# A nanobody at a strand and a chain end

How do you grip a patch of protein that mixes greasy side chains with polar backbone? Covering the hydrocarbon is usually favorable, but every polar group pulled away from water needs a new partner. That is the problem posed by our target, the NIF system FeS cluster assembly NifU N-terminal domain-containing protein from Candidatus Curtissbacteria, at a site where a beta strand lies beside the end of a helix.

Here is the target: MDLYREEILEHWQNPSNFGKFDDADLVINQVNPLCGDKVTFFFKFSQKHLRGGVRASSREHLGGDLSDVMIDDVSFTGSGCAISVASSSMLSEYMKGKKVSSLSKLTGDKVLGLIGGPVTPARLKCAFLPLEVIRKLKDNI

And here is the starting nanobody: QVQLQESGGGLVQPGGSLRLSCAASGTIISTNLMGWYRQAPGKERELVASITVLGRINYAESVEGRFTISRDNVKNTLYLQMNSLKPEDTAMYYCRDSNSDSWGQGTQVTVSS

Numbering runs sequentially along each chain, without an antibody scheme. All structures and effects on binding are computed by a model, not measured.

At the outset, the binder's CDR1 and CDR3 loops meet the target strand from D25 to N29. CDR2 meets the target's K138, D139 and N140, which finish the helix, and I141, which ends the chain shown. Each step makes one swap in the best design so far and is compared with it.

## CDR2 and the end of the helix

We begin with T52A in the binder's CDR2, and predicted affinity is lower. Threonine rests against the target's N140 and I141 and hydrogen-bonds to the I141 backbone. Alanine has no hydroxyl and less bulk, which may explain the loss, though the variant cannot be placed reliably on the target. We keep threonine.

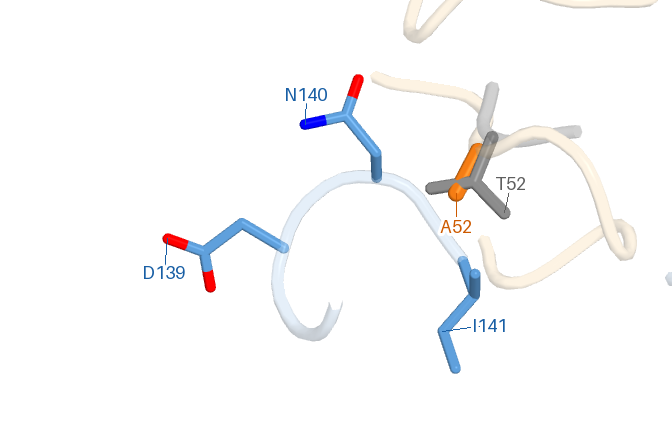
T52A beside the target's D139, N140 and I141, with the old side chain gray, the new one orange and target residues blue. Here and below, any dashes link polar atoms that lie close in one sampled model; a bond that most other predictions lack is treated as absent in the text.

Two residues along, L54I comes out far behind in the prediction. The binder's leucine leans on the target's I141; with isoleucine, no dependable arrangement emerges. These side chains are isomers, so shape is the likely issue: branching next to the backbone may disturb the loop or its fit.

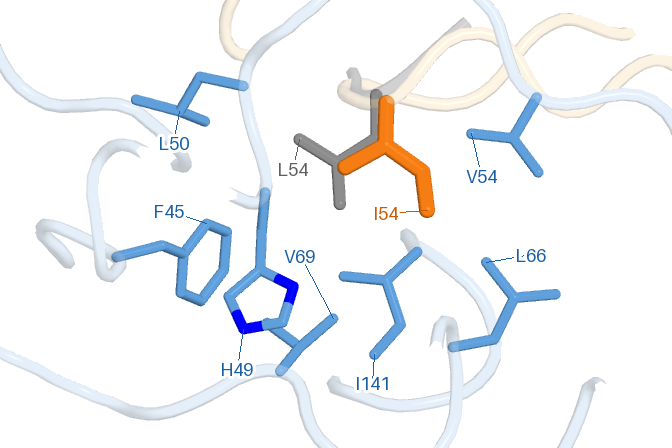
L54I among target residues including F45, L66, V69 and I141.

With R56Q, also in CDR2, predicted affinity is lower. The binder's arginine hydrogen-bonds to the backbone of the target's K138, D139 and I141. A helix ends in unpaired carbonyl oxygens, natural partners for a long, positive donor. Glutamine is shorter and neutral and probably serves them less well, although its contacts remain uncertain.

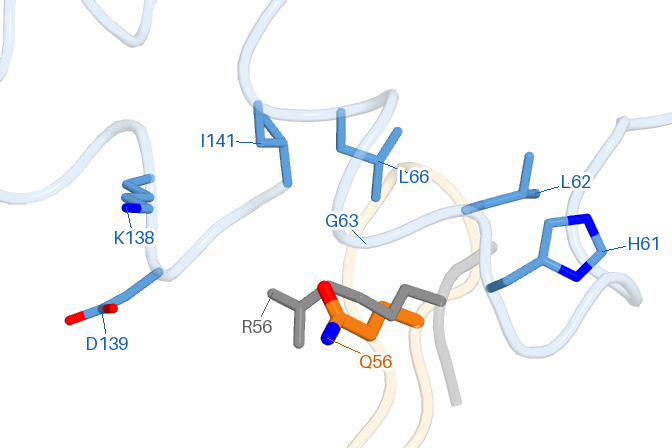
R56Q with target residues including L66, K138, D139 and I141.

## CDR3 and the strand

Over in CDR3, N99H gives much lower predicted affinity. The binder's asparagine hydrogen-bonds to both the backbone and the side chain of the target's N29. A histidine ring may be unable to reproduce that geometry, but we have no trustworthy structure to check.

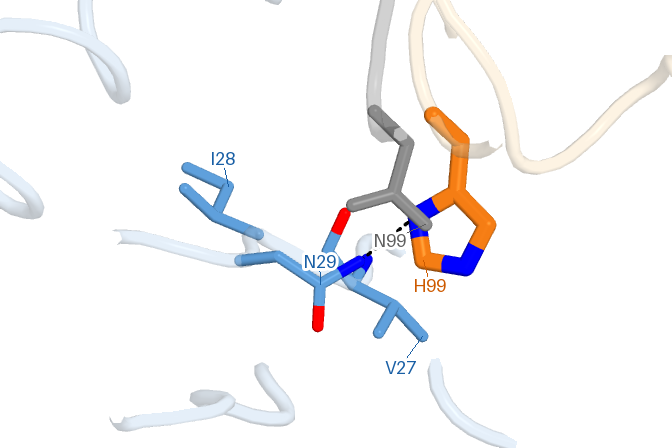
N99H next to the target's V27, I28 and N29.

Next door, S100Q comes out far ahead in the prediction. The binder's serine only grazes the target's N29, whereas glutamine forms a hydrogen bond with it, plausibly because its amide reaches farther. The binder's N99 also gains a hydrogen bond to the target's N140, so the benefit may extend beyond the swapped residue. We carry Q100 forward.

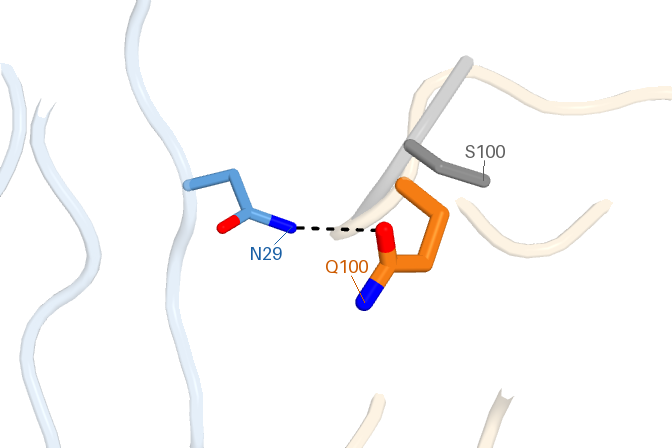
S100Q and the target's N29.

## CDR1 and CDR2 along the strand

Now S30R, in CDR1: predicted affinity is lower than for the Q100 design. The binder's serine just brushes the target's D25, while arginine hydrogen-bonds to the backbone of the target's A24. That added bond does not explain the decline. Perhaps it fails to repay the cost of restraining a long, well-hydrated side chain.

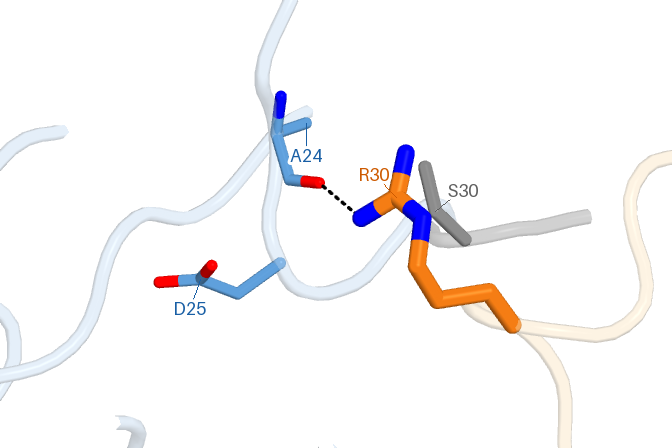
S30R near the target's A24 and D25.

V53A, in CDR2, falls far behind in the prediction. The binder's valine touches both L26 and I141 of the target, bridging strand and chain end. Alanine keeps the L26 contact and the main-chain hydrogen bond with the target's N140, but loses I141, and the binder shifts. Valine's extra carbons seem to help seat the loop.

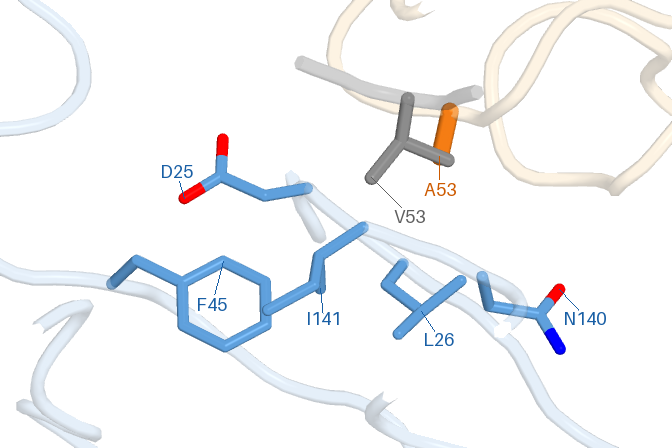
V53A with target residues including L26, N140 and I141.

Back in CDR1, T31H makes predicted affinity much lower. The binder's threonine lies against the target's D25, L26 and V27, and its backbone hydrogen-bonds to that of V27. With the main chains this close, a ring may be hard to accommodate, and the model finds no convincing placement for the variant.

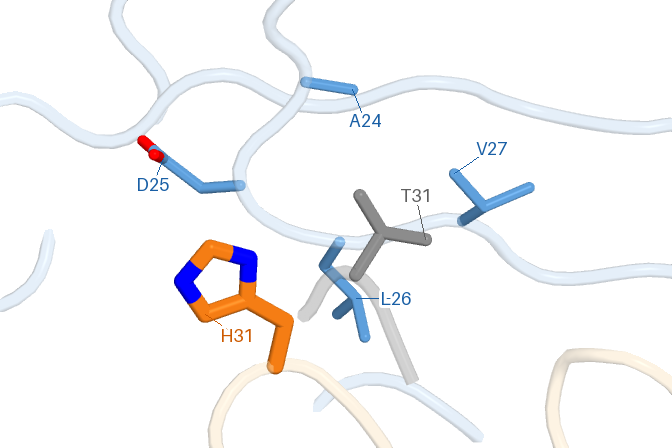
T31H alongside the target's A24 through V27.

What about T31V? It too comes out far behind in the prediction. Valine is nearly threonine's shape, touches the same target residues and keeps the backbone bond to V27, so the contacts offer no explanation. The chemical difference is a methyl in place of a hydroxyl, suggesting that polarity matters here.

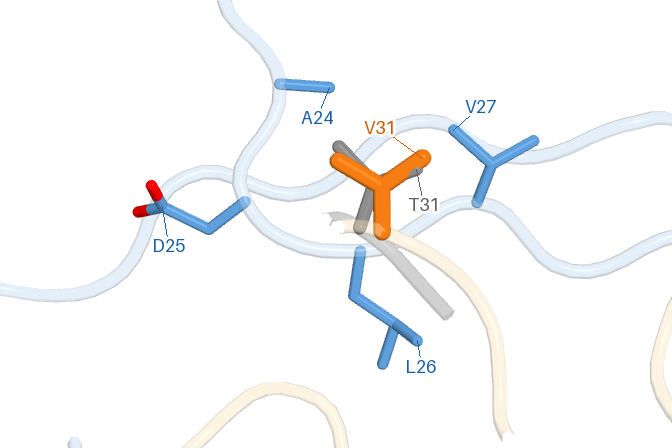
T31V alongside the target's A24 through V27.

## Around the target's N140 and I141

R56F in CDR2 gives far lower predicted affinity. In the best design so far, the binder's arginine lies against the target's L66 and I141. Those neighbors might seem to suit phenylalanine, yet no reliable complex results. Taken with glutamine, this hints that arginine's reach or charge is what counts.

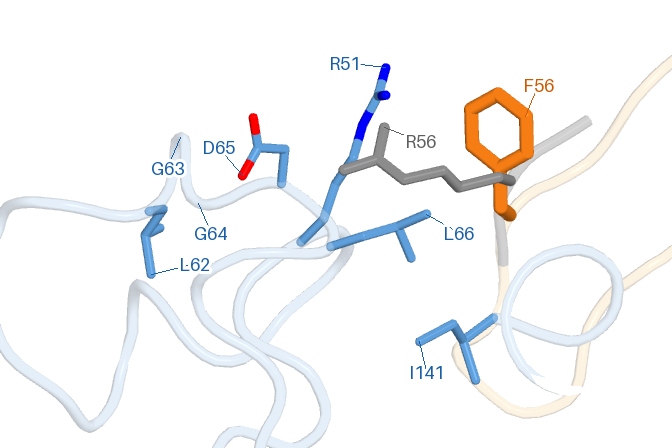
R56F amid target residues including L62, L66 and I141.

In the same loop, T52V lands far behind in the prediction. The binder's threonine still touches the target's N140 and I141 and bonds to the I141 backbone. Valine's placement is unresolved, but it preserves the bulk that alanine removes. Both lack the hydroxyl, which points to that hydrogen bond as important.

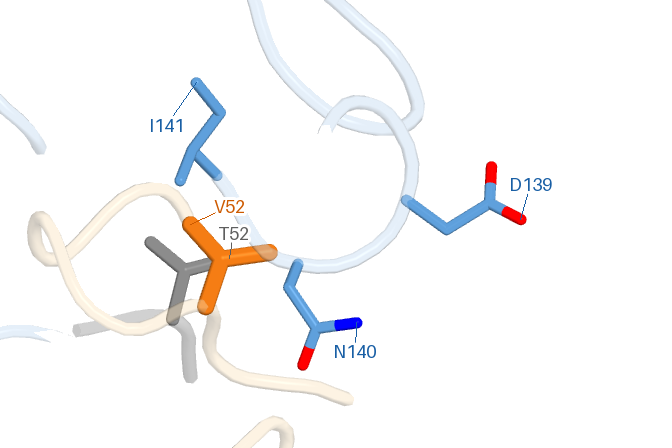
T52V beside the target's D139, N140 and I141.

For N99W in CDR3, predicted affinity is much lower. The binder's asparagine now hydrogen-bonds to the target's V27 backbone and to N140, while its own backbone bonds to the target's N29. Tryptophan yields no credible binding geometry. As with histidine, a ring is probably a poor substitute for a compact amide among these polar partners.

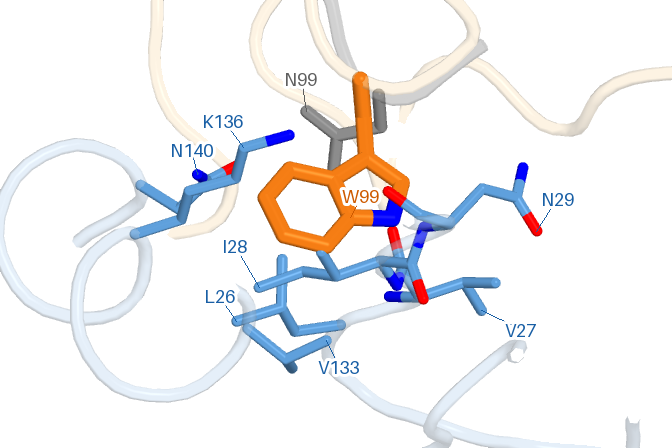
N99W laid onto the earlier design's pose, with target residues including V27, N29 and N140.

## The ends of the strand

Also in CDR3, Q100N comes out ahead in the prediction. Glutamine and asparagine both hydrogen-bond to the target's N29, so the contacts do not separate them. Asparagine is one methylene shorter and may give up less freedom in making the bond. The N100 variant becomes the best design so far.

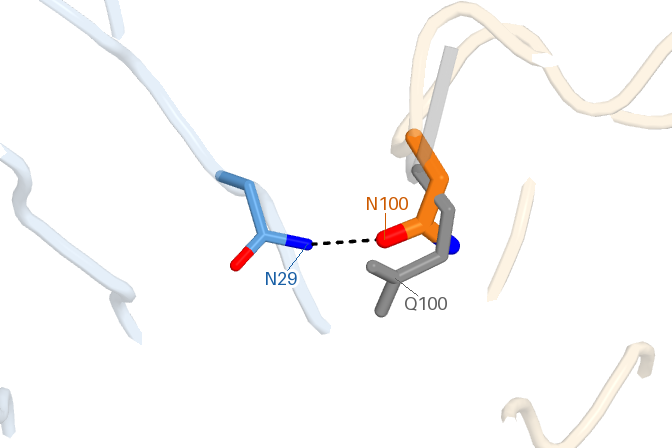
Q100N and the target's N29.

On this background we see S30R in CDR1 again, and again predicted affinity is lower. The binder trades serine's glancing contact with the target's D25 for arginine's bond to the A24 backbone, just as before. Whatever arginine costs here apparently persists, and serine stays.

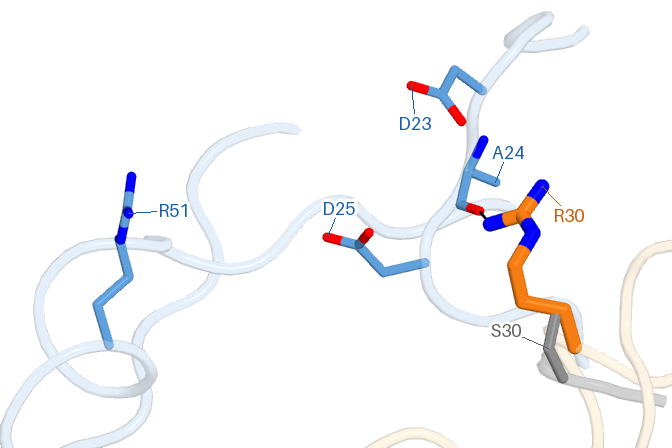
S30R near the target's D23, A24, D25 and R51.

## Within CDR1

The binder swap I29V comes out behind in the prediction. Neither side chain is in steady contact with the target, but the binder's N99 loses its backbone hydrogen bond to the target's N29. The effect may be indirect, with isoleucine supporting the arrangement of the loops.

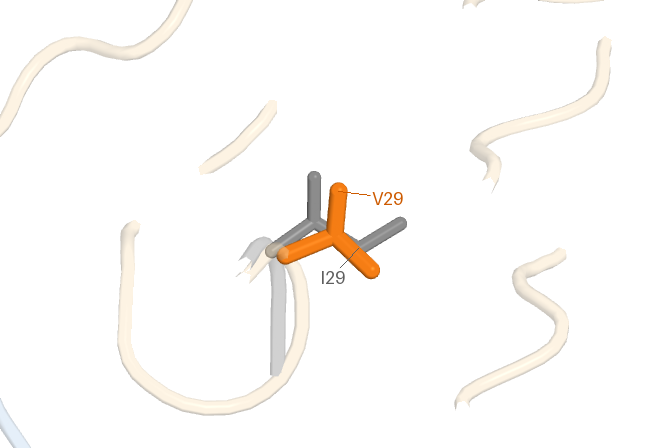
I29V, with no target residue close enough to be drawn.

With T31L, predicted affinity is far lower. The binder's threonine still sits on the target's D25 through V27, backbone bonded to backbone, while the leucine variant cannot be positioned with confidence. Histidine, valine and leucine together suggest that this spot prefers both small size and a hydroxyl.

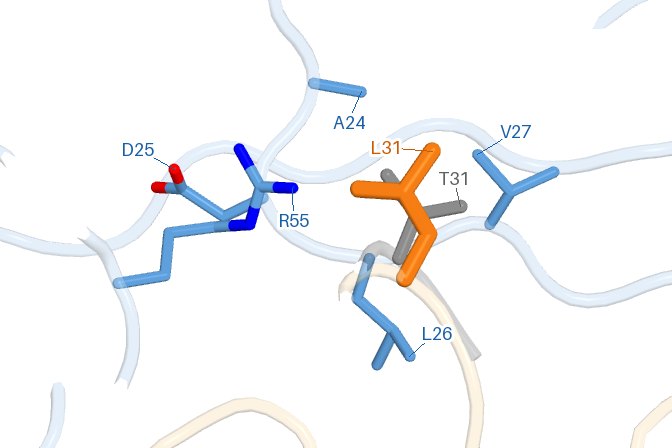
T31L with the target's A24 through V27 and R55.

## The whole interface

The best design overall differs from the start only by S100N, reached by way of glutamine. Its predicted affinity is much higher than the starting nanobody's, and its interface is modelled with confidence.

Here is its sequence: QVQLQESGGGLVQPGGSLRLSCAASGTIISTNLMGWYRQAPGKERELVASITVLGRINYAESVEGRFTISRDNVKNTLYLQMNSLKPEDTAMYYCRDSNNDSWGQGTQVTVSS

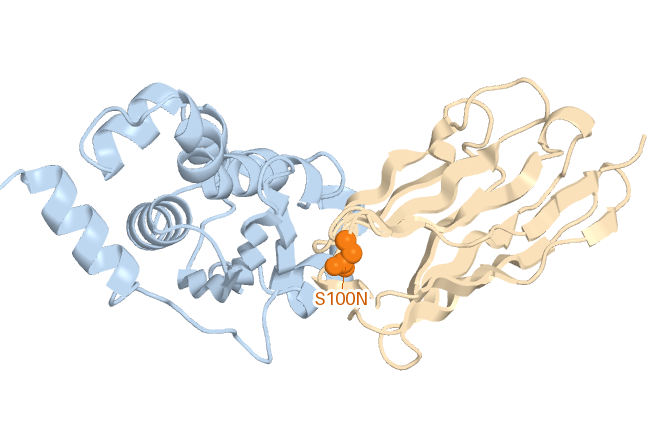
The whole final complex, with the target pale blue, the binder pale orange and the side chain changed by S100N as orange spheres.

So what does this target want from a binder? Along the strand, the predictions favor compact polar side chains: threonine at binder position 31, where the backbones pair, asparagine at 99 to link the strand with the target's N140, and an amide at 100, preferably asparagine, for the target's N29.

At the chain end, they favor a CDR2 that surrounds the target's I141, with a hydroxyl at binder position 52, valine's bulk at 53 against the target's L26, leucine's shape at 54 against V69 and I141, and arginine at 56 for the backbone where the helix finishes.

They disfavor the rings tried at binder positions 31, 56 and 99, hydrocarbon replacements for T31 or T52, trimming I29 or V53, and arginine at 30. Similar size or an extra hydrogen bond is no guarantee: the predictions favor polar groups with the right reach, held beside closely fitting hydrophobic side chains.